The target is a BlaI/MecI/CopY family transcriptional regulator from Planctomycetia.

Target sequence: MPENLPTDRELQILAVLWECGESTVREVYEQLRGQGEALAQNTVQAFLRLMTEKQLVKYRQRGRAFVYRAAKPQKRTRSELVSSLVQRAFDGAVDALVQSAFDAKTPSEEELQRLEELLRQHRPAKRKTGTRKQDGR

Starting antibody Fv, numbered sequentially along each chain: VH: QITLKESGPTLVKPTQTLTLTCTFSGFSLSSTSLGVSWIRQPPGKALEWLASIDYDDIKDYNPSLKSRLTVTKDTSKNQVVLTMTNMDPVDTATYYCARSWNIYLDYWGQGTLVTVSS VL: DIQMTQSPSSLSTSVGDRVTITCRASQDVDNNVAWYQQKPGKAPKLLIYDADYLQSGVASRFSGSGSGTDFTFTISSLQPEDVATYFCQQAYGTPRTFGQGTKLEIK

A model of the two together, with the target as the first chain:
């Protein structure tokens, strides 16, 4: 299991970096403060150091300050979090995860239609008769 | 929609100073971790990065050209200006401005060809 | 300066073929590499960033891989509209530097 998944607080910091791009400790702190968080700037700095060790962020020097950026795009991080949840709580069963989501909230007809389309998109393409030409990848 | 456009002279004599303006829209240098870079490409040759200026006015220059380059910005006009002194025929190239986001150049202007000839 | 050495310098191949272009950095640049497409008479277009992430709006036949010093760009099935010059670029150090380019043509 990846030991380096972001905690809830680390995910808040990543959300700032995904939205704002490269940011100094002060810029991350000001964004979090504007969202109502009461973290001190030195606490934000401590998180960013730990997150560097966990390979959640990277840094470089820009002028006289360090700037941080997320090491992975948001989509990749979301996929890793969902994968971990499926493995830890649902024994690797994606259909069990989906069933639990339906139990928690009844999907709308529009959501069901989108889910049906997603299922079709993830099925292997069927072969056609005659001369075989697969769709390009 | 993010766009950038280069403007300035297309013909410059040797020793003259080139001034190019990048006018952009769809983003601002006032409140984000963005920048604008200048890049040139001689006909049929590789791209060469020239300079950048960030939202907080931190500037960076290609060390081989630093003595000839100045980059400035006017955030209220969404403009970045490149000045290059002592032009030579070897500086004939297409000059681009591009947005810098998260260390990469994600949107480019169409470019302007500058010919240096007597 | 960090040099980006790109190979091959030109490539002529057929529609539907797999295309592979490589780029070698003169020092470790982590994954801070981008790939650009430049069609004749046009500005470069960002295709791949951080070595292997596809820019929004870019066709899925384009991909990238690598870290450290060795990087690869792949077109899984060449299309006629892919005729262009392709450049790698390191964004690790100053100055940012580009590979010399690979001119891709169709036979």

Every structure here, and every rise or fall in binding, is a computational estimate rather than a measurement.

## Candidate 1: VH p.Ile103Tyr

This mutation puts a larger, aromatic side chain in CDR-H3. The starting design has no reliable pose, so the contacts of VH Ile103 are unknown. Computed binding goes down. The candidate cannot be placed reliably either, which leaves the drop unexplained.

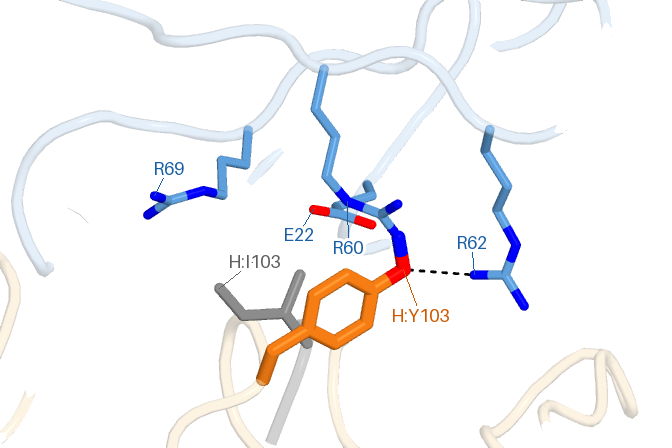
VH p.Ile103Tyr, with the old side chain in gray, the new one in orange, and target Glu22, Arg60, Arg62 and Arg69 in blue. The close-ups each come from a single predicted structure, whose polar contacts are dashed; a bond that most other predictions lack is treated as absent in the text.

## Candidate 2: VH p.Tyr55Pro

Proline replaces a CDR-H2 tyrosine whose partners in the starting design are also unknown. Against the start, computed binding goes down, and the pose remains uncertain. Losing the ring or constraining the backbone could be responsible.

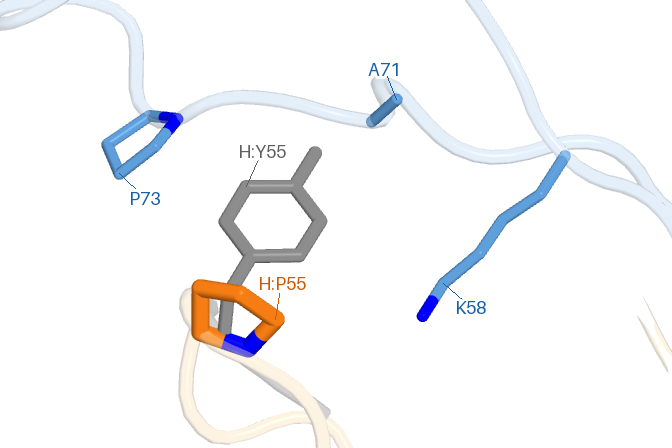
VH p.Tyr55Pro, with the old binder laid onto the new pose, and target Lys58, Ala71 and Pro73.

## Candidate 3: VL p.Asn32Asp

A neutral CDR-L1 amide, with no assignable contacts in the starting design, becomes an acid of similar size. Computed binding goes up sharply, making this the best design so far.

The complex now has a credible pose, in which VL Asp32 forms salt bridges with Lys58 and Arg69, both in target strands. Since the shape hardly changes, the gain probably comes from matching their positive charge.

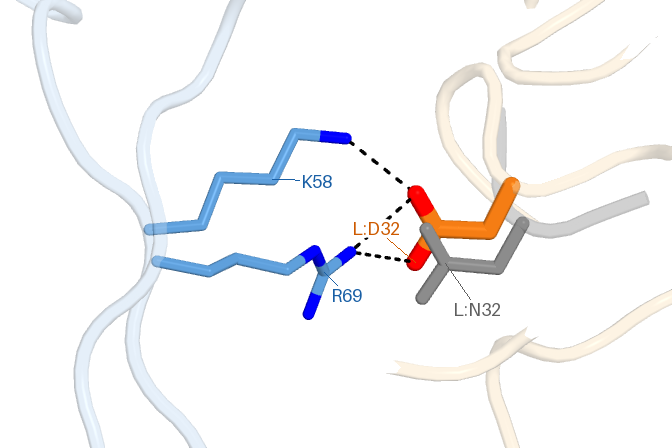
VL p.Asn32Asp with target Lys58 and Arg69.

## Candidate 4: VL p.Tyr53Phe

VL Tyr53 in CDR-L2 rests against target Pro73 and Lys75, and this mutation removes only its hydroxyl. Computed binding goes down, so tyrosine stays.

The phenylalanine lies against target Lys72 and Pro73. Elsewhere, VH Tyr55 gains contact with target Arg62, and VH Asp56 no longer sits close to the like charge of target Glu27. These changes look harmless and do not explain the loss.

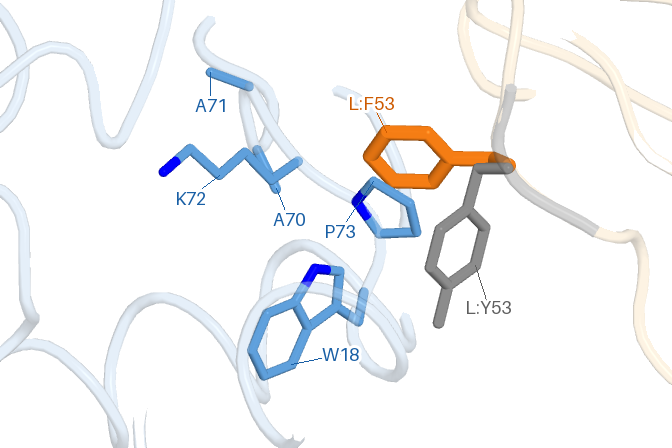
VL p.Tyr53Phe, with the old binder laid onto the new pose, and target Trp18, Lys72 and Pro73.

## Candidate 5: VH p.Trp101Arg

Despite its bulk, VH Trp101 in CDR-H3 only grazes target Trp18. With arginine there, computed binding goes up, and the mutation is carried forward alongside VL Asp32.

VH Arg101 hydrogen-bonds to the backbone of Trp18 and Glu19 in a target helix. A flexible side chain with several donors likely suits those carbonyls better than a rigid indole does. VL Asp50 also gains a salt bridge with target Arg69, and VL Tyr53 trades target Lys75 for Lys72 and Arg76. In exchange, VL Asp52 loses its salt bridge with target Arg76, and VH Ile58 leaves target Gly63.

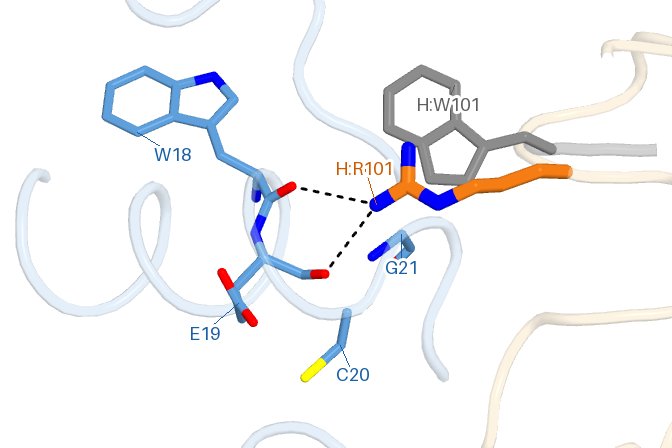
VH p.Trp101Arg with target Trp18, Glu19, Cys20 and Gly21.

## Candidate 6: VH p.Tyr55Arg/p.Ile58Pro

Both mutations fall in CDR-H2. VH Tyr55 lies against target Glu27 and hydrogen-bonds to it and to Arg62, which VH Ile58 also touches. Computed binding goes down steeply, and neither mutation is kept.

VH Arg55 forms a salt bridge with target Glu27, and VH Pro58 contacts target Arg62 and Gly63. The pose shifts, giving VH Thr32 new hydrogen bonds but costing VH Asp56 its salt bridge with target Arg62. That rearrangement may outweigh the gains, though this candidate cannot separate the two mutations.

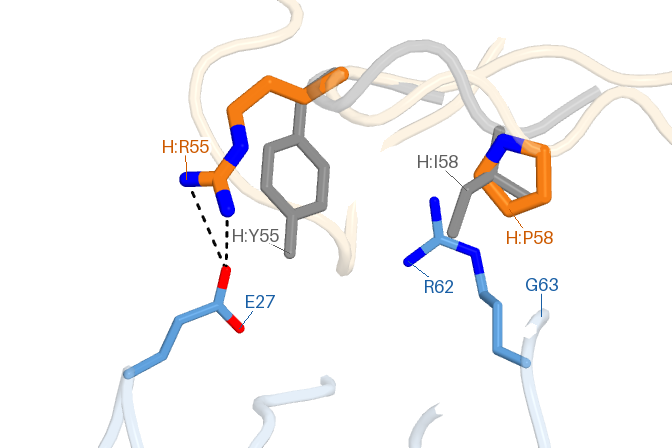
VH p.Tyr55Arg/p.Ile58Pro with target Glu27, Arg62 and Gly63.

## Candidate 7: VH p.Ser33Gly/p.Ile58Phe

VH Ser33 in CDR-H1 hydrogen-bonds to the backbone of target Cys20 and Glu22 and sits against Gly21 and Glu22. VH Ile58 touches target Arg62. With both replaced, computed binding goes up, and this becomes the best design so far.

VH Gly33 only brushes target Cys20 and Glu22, while VH Phe58 covers target Arg62 and Gly63. VH Thr32 gains contact with target Cys20, and VH Tyr55 loses its hydrogen bond to target Arg62. The ring may pack better, or glycine may ease the fit of CDR-H1, but neither is tested alone.

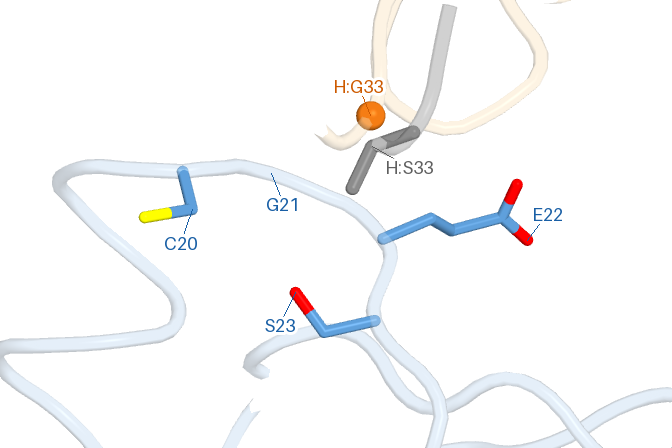
VH p.Ser33Gly with target Cys20, Gly21, Glu22 and Ser23.

## Candidate 8: VH p.Tyr55Asn/p.Ile103Val

Two side chains shrink: VH Tyr55, which touches and hydrogen-bonds to target Glu27, and VH Ile103, which lies against target Arg60 and Arg69. Computed binding goes down, and the pair is dropped.

VH Val103 keeps both partners, whereas VH Asn55 hardly reaches target Glu27 or Arg62. The lost tyrosine contacts are a plausible cause, although valine may also fill its space less well.

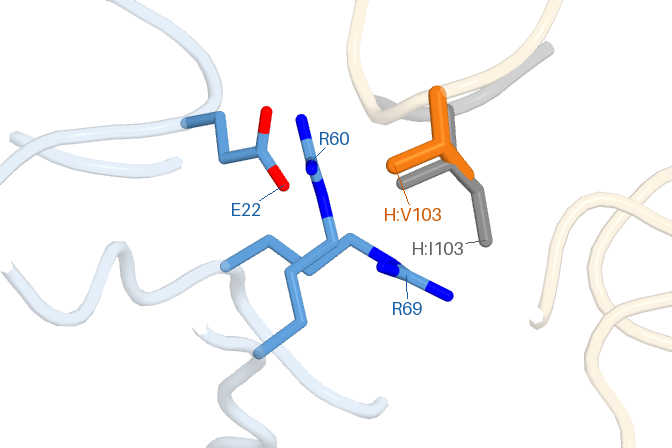
VH p.Ile103Val with target Glu22, Arg60 and Arg69.

## Candidate 9: VH p.Asp56Asn/VL p.Tyr53Lys

VH Asp56 in CDR-H2 forms a salt bridge with target Arg62, while lying near the acidic Glu27. VL Tyr53 rests on target Lys72, Pro73 and Arg76. Replacing them sends computed binding far down, so both stay as they were.

No dependable pose remains. Removing an acid beside an arginine and adding a lysine among basic residues could each spoil the charge match.

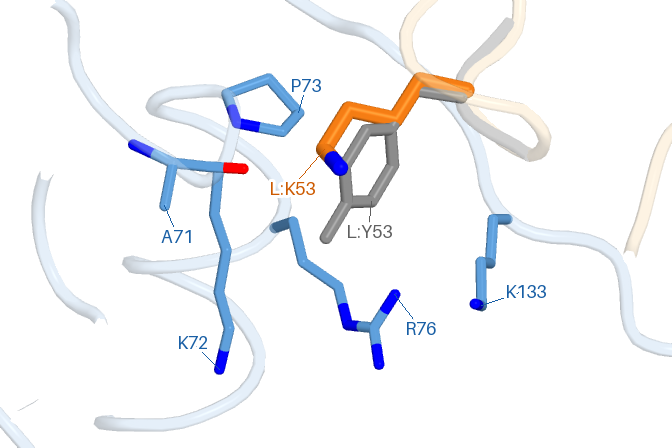
VL p.Tyr53Lys, with the variant laid onto the earlier design's pose, and target Lys72, Pro73 and Arg76.

## Candidate 10: VH p.Asp54Tyr/p.Arg101Gln

VH Asp54 in CDR-H2 also forms a salt bridge with target Arg62, and VH Arg101 holds the backbone of target Trp18 and Glu19. Here computed binding goes down, leaving the best design so far unchanged.

VH Tyr54 merely leans on target Arg62, and VH Gln101 makes no lasting target contact. VH Tyr55 regains its hydrogen bond to target Arg62, apparently too little to offset the polar contacts lost at the mutated positions.

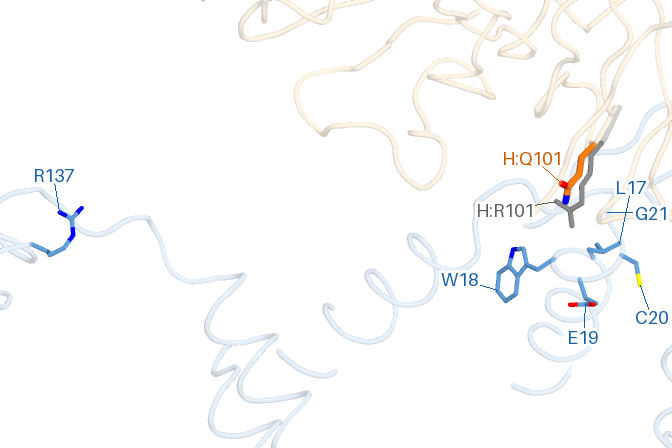
VH p.Arg101Gln with target Leu17, Trp18, Glu19, Cys20 and Gly21.

## Candidate 11: VL p.Asp32Leu/p.Tyr53Lys

Leucine replaces the acid that bridges target Lys58 and Arg69, and lysine replaces the ring on target Lys72, Pro73 and Arg76. Computed binding goes down by a wide margin, and the candidate is set aside.

Its pose is too uncertain to give contacts. Both mutations make VL more positive opposite a basic surface, so either could contribute.

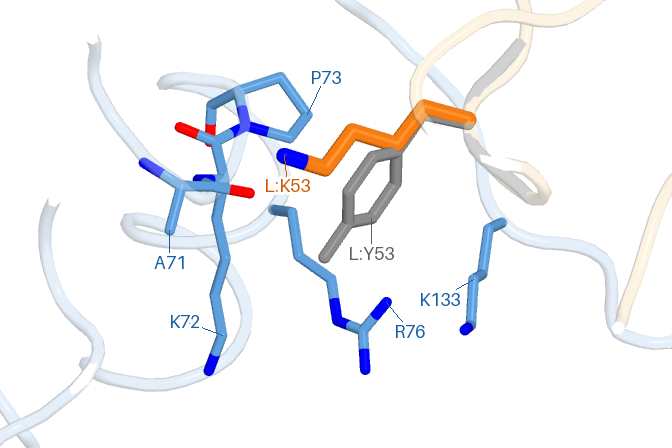
VL p.Tyr53Lys, with this variant laid onto the earlier design's pose, and target Ala71, Lys72, Pro73 and Arg76.

## Candidate 12: VH p.Tyr55Arg

This time the tyrosine that touches and hydrogen-bonds to target Glu27 is the only residue changed. Computed binding goes down, and tyrosine is retained.

VH Arg55 forms a salt bridge with target Glu27, VH Gly33 gains a backbone-to-backbone hydrogen bond with target Glu22, and VH Asp56 settles against target Arg62. The drop despite these additions suggests that tyrosine's ring and hydroxyl suit this spot better than an opposite charge does.

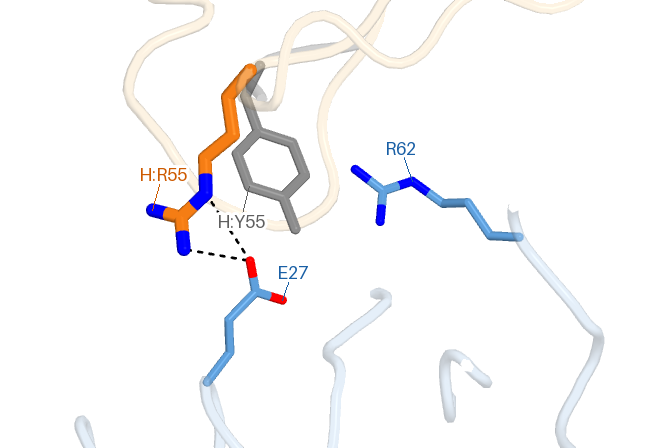
VH p.Tyr55Arg with target Glu27 and Arg62.

## Candidate 13: VL p.Asn31Phe/p.Arg96Tyr

VL Asn31 in CDR-L1 hydrogen-bonds to target Lys58, while VL Arg96 in CDR-L3 sits near the like charge of target Arg60. When both become aromatic, computed binding goes down sharply, and neither mutation is adopted.

The pose moves, with VL Phe31 against target Ala71, Lys72 and Pro73 and VL Tyr96 lacking a consistent target partner. Any relief from repulsion seems outweighed by the lost hydrogen bond and altered placement.

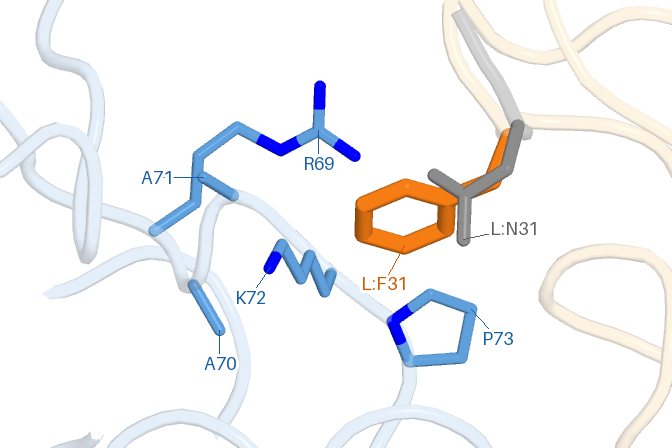
VL p.Asn31Phe, with the old binder laid onto the new pose, and target Arg69, Ala71, Lys72 and Pro73.

## Candidate 14: VH p.Asp56Thr/VL p.Asp32Leu

Each chain gives up an acid: VH Asp56, paired with target Arg62, and VL Asp32, paired with target Lys58 and Arg69. Computed binding goes far down, and the mutations are discarded.

The antibody no longer has a trustworthy pose. Losing the salt bridges is the likely reason, but each mutation's share is unknown.

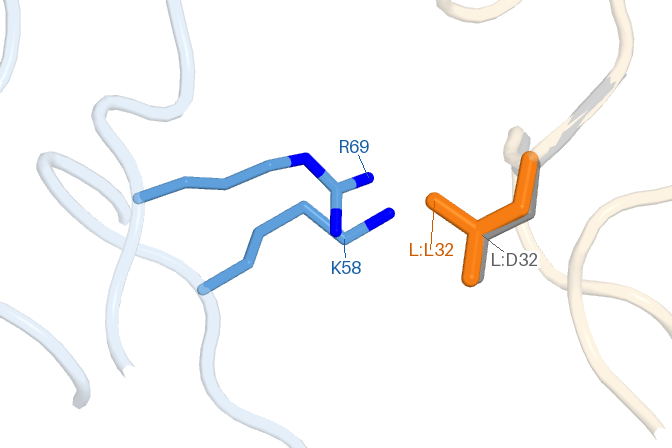
VL p.Asp32Leu, with the variant laid onto the earlier design's pose, and target Lys58 and Arg69.

## The overall best design

Candidate 7 ranks highest in the series, with computed binding far above the start and a confidently predicted interface. It carries VH p.Ser33Gly/p.Ile58Phe/p.Trp101Arg and VL p.Asn32Asp.

Final sequences: VH: QITLKESGPTLVKPTQTLTLTCTFSGFSLSSTGLGVSWIRQPPGKALEWLASIDYDDFKDYNPSLKSRLTVTKDTSKNQVVLTMTNMDPVDTATYYCARSRNIYLDYWGQGTLVTVSS VL: DIQMTQSPSSLSTSVGDRVTITCRASQDVDNDVAWYQQKPGKAPKLLIYDADYLQSGVASRFSGSGSGTDFTFTISSLQPEDVATYFCQQAYGTPRTFGQGTKLEIK

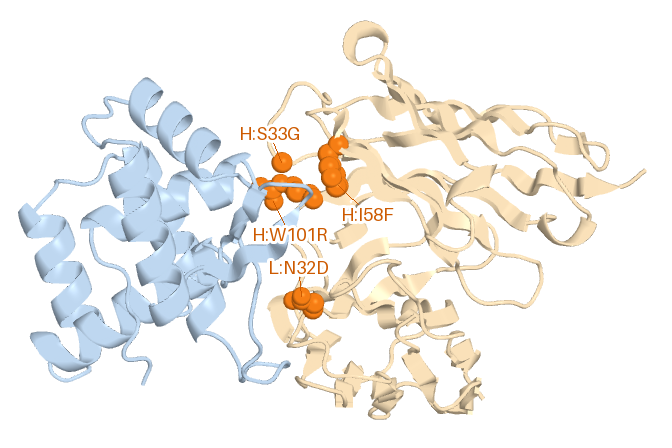
The whole final complex, with the target in pale blue, the binder in pale orange, and side chains that differ from the start as orange spheres.

## What this target wants from a binder

The predictions favor acids facing the target's basic strands. The clearest case is VL Asp32, which bridges target Lys58 and Arg69, supported by VL Asp30, Asn31 and Asp50. VH Asp54 and Asp56 similarly pair with target Arg62.

Around these salt bridges, the predictions favor a long hydrogen-bond donor, VH Arg101, at the backbone of target Trp18 and Glu19. They also prefer tyrosine at VH 55, against target Glu27, and at VL 53, against target Lys72, Pro73 and Arg76. VH Ile103 supplies aliphatic packing on target Arg60 and Arg69, while the small VH Gly33 and aromatic VH Phe58 are supported only as a pair.

The predictions argue against exchanging either tyrosine, even for a near match or a new salt bridge. They also disfavor candidates that put proline at VH 55 or 58, remove the salt-bridging acids, or place aromatic rings at VL 31 and 96 together, although most of that evidence comes from paired mutations.